# Reading a minibinder's interface with ribosomal protein L7ae

The starting design was a 94-residue helical minibinder that laid its second and third helices against the target, 50S ribosomal protein L7ae from Oscillospiraceae. Every structure and effect described here was computed, not measured.

Target: MKNSKRRWRKVNDRLLNFLGLCRRAGKMKIGCDTVIESVELKNAKLVLLANDISENTKKKVISAISGTTYEILDYSKDELSFALGKTCAVLSVEDEGFAKKLSELISNKGGTLND

Starting design: SEEELEGLTPEEILEKVNKELKEAIKVLAEKFKVDYSKAISEKDAEKILDTIYQYAKRDNGPENIKEMILDLMIEFADLVDIKNDLEEELKESQ

The two are predicted to dock like this:
């Protein structure tokens, strides 16, 4: 099970691949405080959270991002961190076009619930 | 397309993917007058694609053109991942 999930993710994970491109293109901010600042500056177009984000961090982020779209991804902190090459439980996307495509990829991968 | 890849060896698939990536980047770079002569690596090509996207945004380009460039970026990221997997597979088979 462990190896099949990691293999599957590596072979067939368009969402993680595009997230990596988004970061390298400079359209992404990573980290709780940094993402809150991104929202306060009205730069954030989409906020994404790992599915195992701590409750304290989740509360802090969600209370600060009122009015900004957010989604909880079907990826753990470790999975996101590995894909992005940096520790990541919370990120913001600062380009509207990238945010729209990421939302589409999230929807196509499966039903991710917005809280 | 998947149909065009049927019956090809891993090396032939890799060559086709690389050729398609270079051609797509060339066409868009010429349209937006972006210098692509230094696009040696995938990182260089990625940066060129982002530059083309930023020009399309700056010039208030048609929404369908911006969408097409973003779709190409998604395909590029996916093709690079496929390429890396194929290269690793070929390396392990030797």
């Amino acid at each position: 099970m462990k190896n099949s999930k990691r293999r599957w993710r590596k072979v067939n994970d368009r969402l993680l691949n595009f997230l990596g491109l988004c970061r390298r293109a400079g359209k992404m901010k990573i980290g709780c405080d940094t993402v809150i600042e991104s929202v306060e500056l009205k730069n954030a177009k989409l906020v994404l959270l790992a599915n195992d984000i701590s409750e304290n961090t989740k509360k802090k982020v969600i209370s600060a991002i009122s009015g900004t779209t957010y989604e909880i991804l079907d990826y753990s902190k470790d999975e996101l961190s590995f894909a992005l090459g940096k520790t990541c439980a919370v990120l913001s996307v600062e380009d509207e076009g990238f945010a729209k495509k990421l939302s589409e990829l999230i929807s196509n991968k499966g039903g991710t619930l917005n809280d | 397309s998947e149909e065009e890849l049927e019956g090809l060896t891993p090396e032939e698939i890799l060559e086709k993917v690389n050729k398609e990536l270079k051609e797509a980047i060339k066409v868009l770079a010429e349209k937006f007058k972006v210098d692509y002569s230094k696009a040696i690596s995938e990182k260089d090509a990625e940066k060129i694609l982002d530059t083309i996207y930023q020009y399309a945004k700056r010039d208030n380009g048609p929404e369908n053109i911006k969408e097409m460039i973003l779709d190409l970026m998604i395909e590029f990221a996916d093709l690079v991942d496929i390429k890396n997997d194929l290269e690793e597979e070929l390396k392990e088979s030797q």

In the model, binder residues Y53, L70, M73, I74 and A77 covered a patch built around the target's F18, L21 and F98. Around it, the binder's acidic side chains met the target's R14, R24, K27, K100 and K101. Each trial was made from, and compared with, the best design so far, which we will call the template.

## Trial 1: E15K/Q54D/D81A

Grafting E15K/Q54D/D81A onto the template left its predicted grip about the same. Binder position 15 made no lasting contact either way. D54 formed a salt bridge with target K27, which Q54 had only grazed, while A81 gave up most of the packing on target N17. The template stayed.

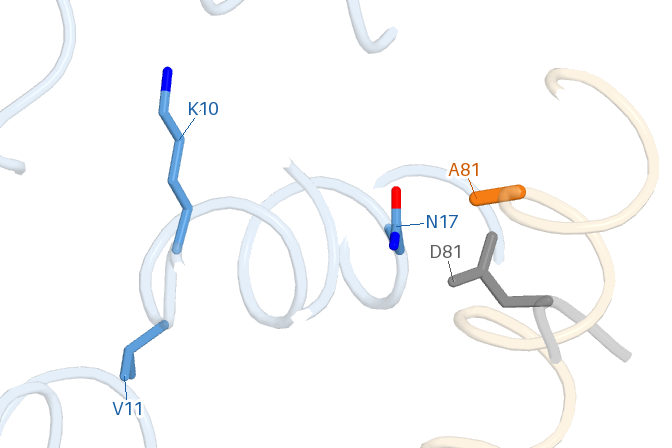
D81A near target K10, V11 and N17, with the old side chain gray, the new one orange and target residues blue. These views use one predicted model apiece and draw its polar contacts as dashes; the text counts only contacts that most of the models share.

## Trial 2: Y53N/Q54E/I74Y

With Y53N/Q54E/I74Y, predicted binding fell sharply, and the model could not place the binder reliably. Binder Y53 had hydrogen-bonded to target D95 and rested on F98, while I74 had lain against target F18 and K101. Losing one ring and forcing in another may have spoiled the fit, though the effects could not be separated.

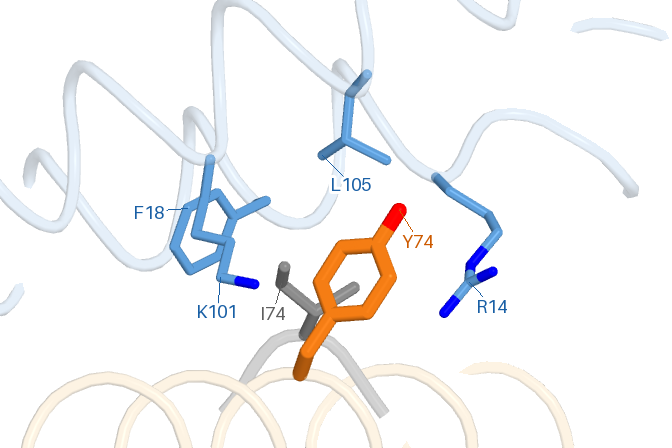
I74Y, overlaid on the template's pose, near target R14, F18, K101 and L105.

## Trial 3: I74E

I74E on its own disfavored binding in the prediction. The glutamate still touched target F18 and even made salt bridges with R14 and K101, but the binder's E67 and L70 lost contact with that lysine. New charge pairs probably could not repay the cost of putting a carboxylate beside an aromatic ring.

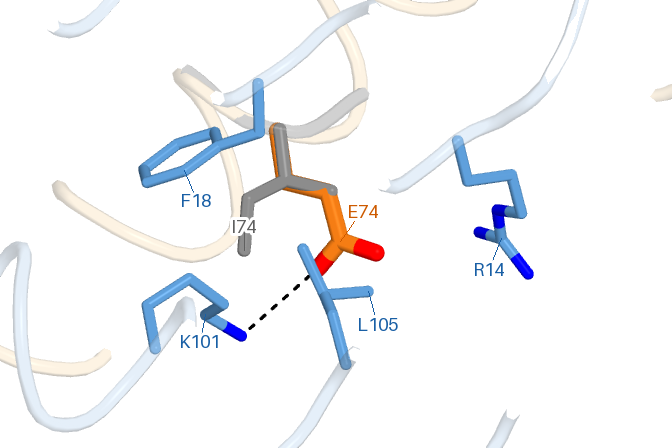
I74E among target R14, F18, K101 and L105.

## Trial 4: E67D/D71E/D78V

The E67D/D71E/D78V variant was predicted to associate less readily than the template. On helix 3, the shorter D67 kept target K101 but lost K100. The longer E71 reached target R14 as well as K101, but came close to the like-charged E104. V78 traded a salt bridge with target R14 for packing on N17. Any of these could have contributed.

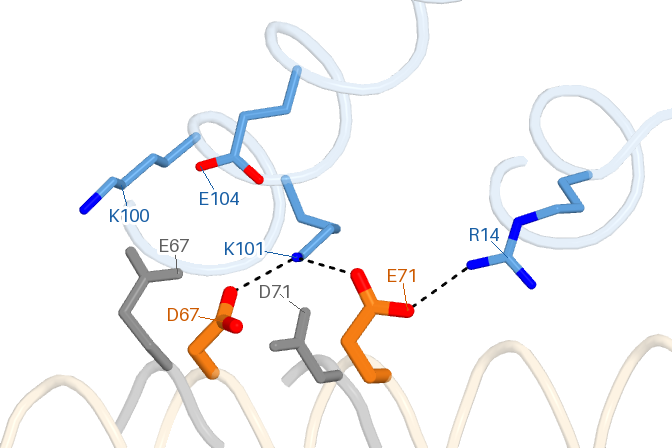
E67D and D71E beside target R14, K100, K101 and E104.

## Trial 5: K57M/E67I/L70S

With K57M/E67I/L70S, the modelled complex seemed far more loosely bound, and its pose was uncertain. The substitutions removed the charges that had paired binder K57 with target D95, and binder E67 with target K100 and K101. They also shrank L70, which had covered target G97 and F98, to a small polar residue.

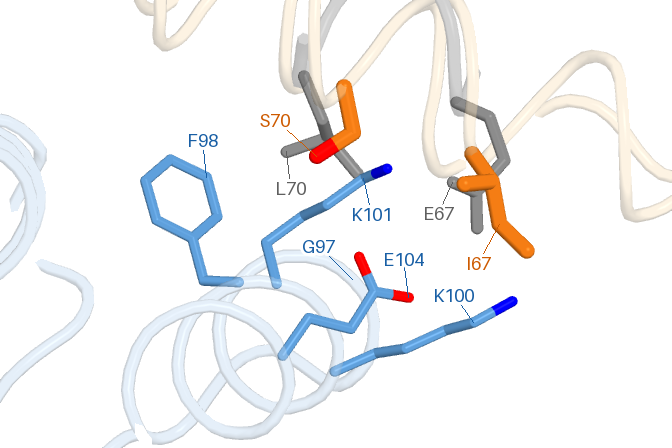
L70S and E67I, overlaid on the template's pose, near target G97, F98, K100 and K101.

## Trial 6: M73D/E75Q/A77V

Adding M73D/E75Q/A77V greatly loosened the predicted grip, leaving no trustworthy pose. Binder M73 had lain on target L21 and F98, a plausibly hostile place for aspartate. Q75 lacked the charge that had paired with target R14, and V77 added bulk where alanine had sat against target N17 and L21.

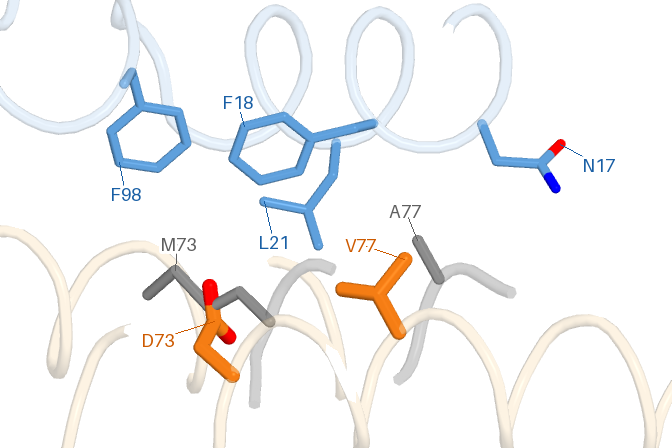
M73D and A77V, overlaid on the template's pose, near target N17, F18, L21 and F98.

## Trial 7: E46H/D50Q/M73Q

Under E46H/D50Q/M73Q, predicted binding dropped steeply, and no convincing complex emerged. Helix 2 lost the acids that had paired with target R24 and K27, while binder position 73 again turned polar. Either kind of change might have been responsible.

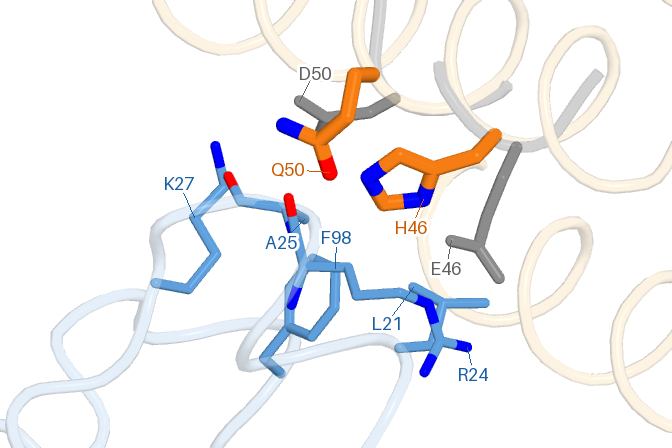
D50Q and E46H, overlaid on the template's pose, near target L21, R24, A25 and K27.

## Trial 8: Q54E

Q54E alone had a roughly neutral influence on predicted binding, so the template stayed. The glutamate gained a salt bridge with target K27 but approached the acidic D95, and the two may have cancelled. This suggested that the loss in trial 2 came from the other substitutions.

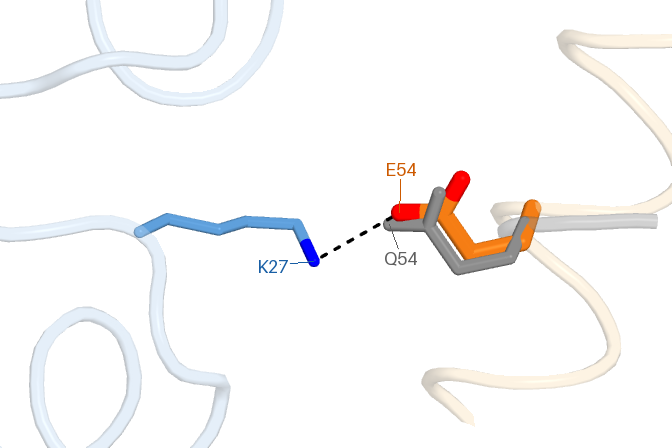
Q54E beside target K27.

## Trial 9: D50I

The D50I variant was predicted to associate more readily, and it became the template. Binder D50 had touched target A25 and paired with K27. Isoleucine gave up that salt bridge and packed on both L21 and A25, probably extending the hydrophobic core of the interface. Farther along, binder D78 and D81 gained hydrogen bonds to target N12 and N17, respectively.

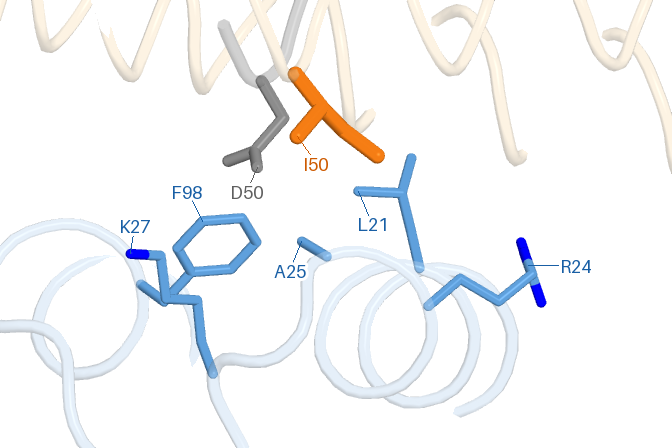
D50I near target L21, R24, A25, K27 and F98.

## Trial 10: E46K/M73N/E89Y

With E46K/M73N/E89Y, the complex seemed much weaker in the prediction and had no dependable pose. Binder K46 put a positive charge where glutamate had paired with target R24, and N73 put an amide where methionine had covered target L21 and F98. Binder E89 had made no stable contact.

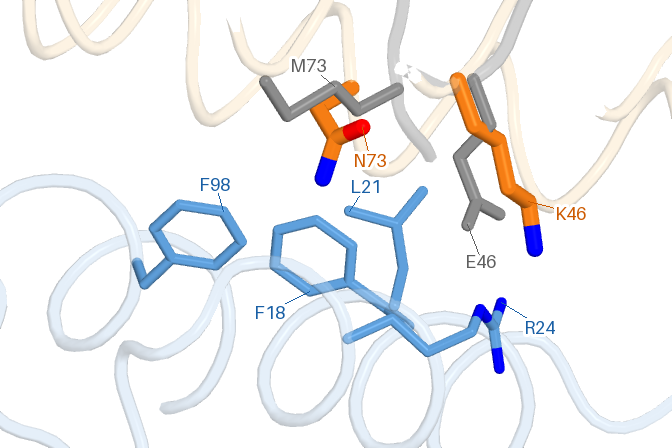
M73N and E46K, overlaid on the template's pose, near target F18, L21, R24 and F98.

## Trial 11: E30K/D78N/D85F

Grafting on E30K/D78N/D85F improved the predicted grip, and all three were carried forward. Binder position 30 stayed off the interface. N78 gave up a salt bridge with target R14 and a hydrogen bond to N12, but still packed on R14 and now hydrogen-bonded to N17. F85 exchanged a salt bridge with target K10 for packing on R7, W8 and V11. An aromatic ring suits such a surface, but no variant isolated its contribution.

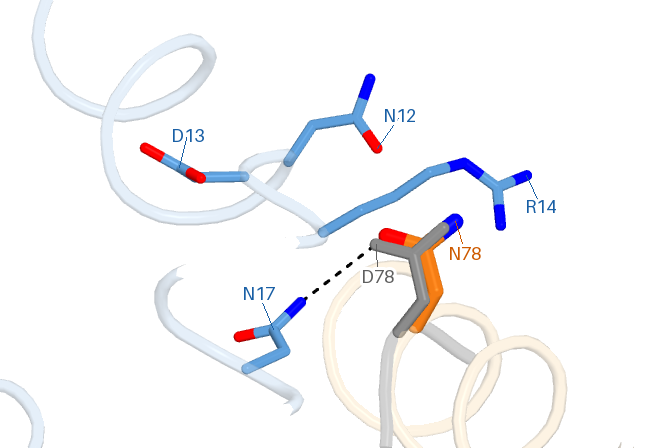
D78N among target N12, D13, R14 and N17.

## Trial 12: N84K

With N84K, predicted binding went down. Neither side chain at this helix 3 position held a contact with the target. Elsewhere, binder M73 slipped off target F18 and binder N78 off target R14, but the contacts did not reveal why.

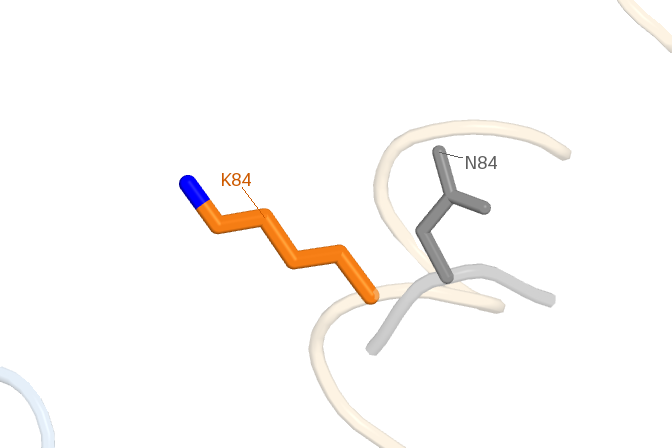
N84K, with no target residue close enough to draw.

## Trial 13: K43E

K43E was about neutral for predicted binding, and the template stayed. This helix 2 position made no lasting contact with either charge. Binder E67 lost its salt bridge with target K101 but also moved away from the like-charged E104.

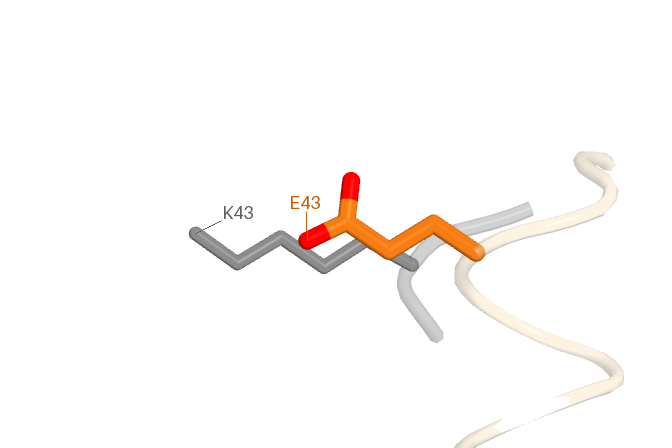
K43E, with no target residue nearby.

## Trial 14: E46Y/Y53S/M73R

The E46Y/Y53S/M73R variant was predicted to associate far less readily, and its placement was unreliable. It removed the binder's acid opposite target R24 and its ring on target F98. It also introduced a charge where M73 had covered target F18, L21 and F98, probably a costly place to bury one.

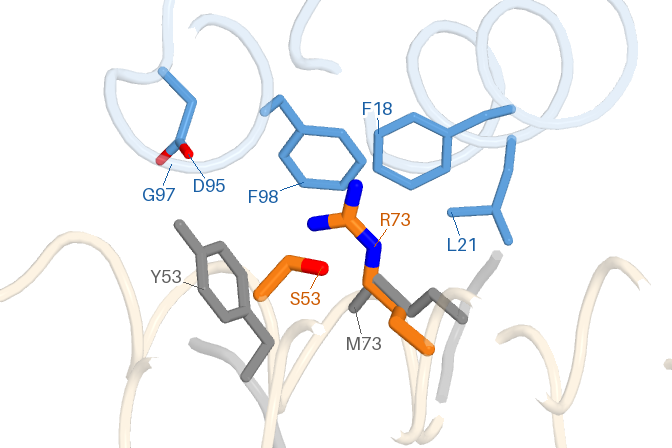
M73R and Y53S, overlaid on the template's pose, near target F18, L21, D95 and F98.

## Trial 15: L70A/A77M/D81S

With L70A/A77M/D81S, the modelled complex seemed much looser, with no secure pose. Binder A70 may have left a gap over target G97 and F98, while M77 may have crowded target N17. S81 shortened a side chain that had touched target V11 and hydrogen-bonded to N17.

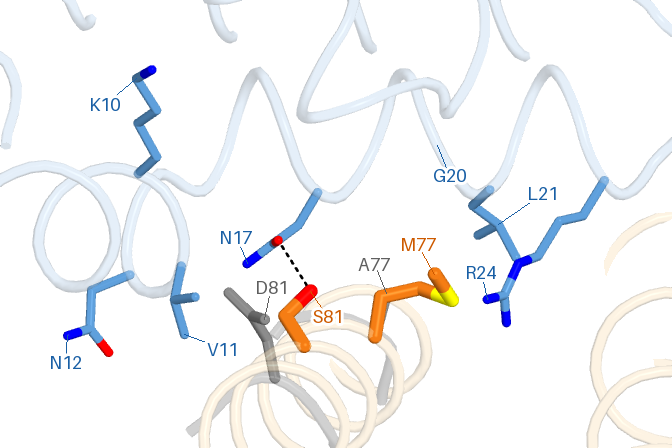
D81S and A77M near target V11, N17, G20 and L21.

## Trial 16: I50D

Putting I50D into the template greatly loosened its predicted grip. Aspartate recovered the salt bridge with target K27 but lost the packing on L21 and A25, and binder M73 lost target F18. As in trial 9, nonpolar contact appeared to be worth more here than a charge pair.

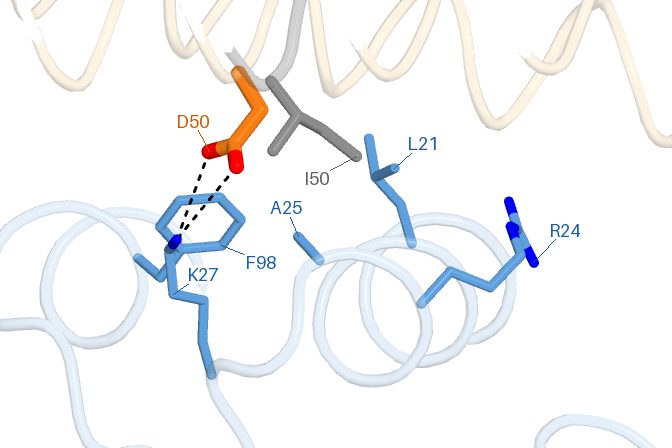
I50D near target L21, R24, A25, K27 and F98.

## Trial 17: E46Y/Y53H/L70W

With E46Y/Y53H/L70W, predicted binding fell a long way, and the pose was again in doubt. Binder Y46 could not form the salt bridge with target R24, and H53 offered a smaller ring to target D95 and F98. W70 may have been too bulky for the space over target G97.

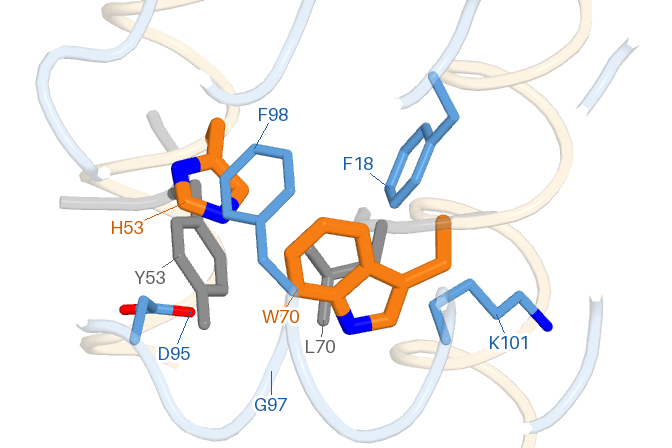
L70W and Y53H near target F18, D95, G97, F98 and K101.

## The final design and what the target wants

The best design came from trial 11. It carried E30K/D50I/D78N/D85F and was predicted to bind better than the start, with a confidently modelled interface.

Final design: SEEELEGLTPEEILEKVNKELKEAIKVLAKKFKVDYSKAISEKDAEKILITIYQYAKRDNGPENIKEMILDLMIEFANLVDIKNFLEEELKESQ

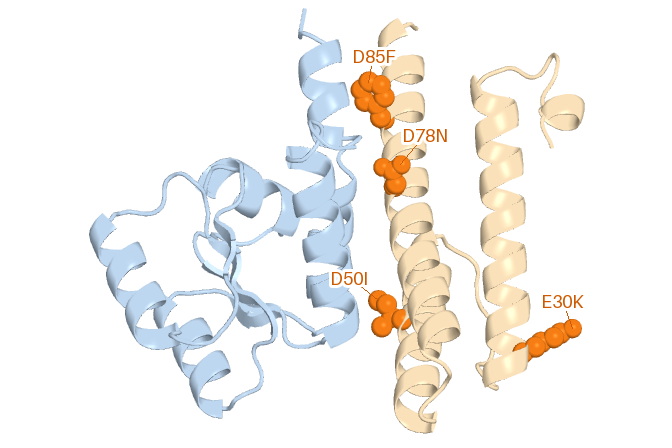
The final complex, with the target pale blue, the binder pale orange and the side chains that differ from the start as orange spheres.

The predictions favored nonpolar cover for the target's F18, L21, A25 and F98, supplied by binder I50, Y53, L70, M73 and I74. Single substitutions supported isoleucine over an acid at 50 and 74. Every variant that replaced Y53, resized L70, made M73 polar or enlarged A77 fared far worse, although each carried other changes too.

Around that core, the favored design kept binder E46 against target R24, K57 against target D95, E67 and D71 against target K100 or K101, and E75 against target R14. Binder N78 and D81 hydrogen-bonded to target N17, while F85 covered target W8 and V11. The benefit of N78 and F85 was seen only together with K30.

An extra salt bridge from binder position 54 brought no clear predicted gain, and lysine at 84 was disfavored. Above all, the predictions favored closely fitted hydrophobic side chains in the center, with charges kept to the rim, even where a central acid could find a partner.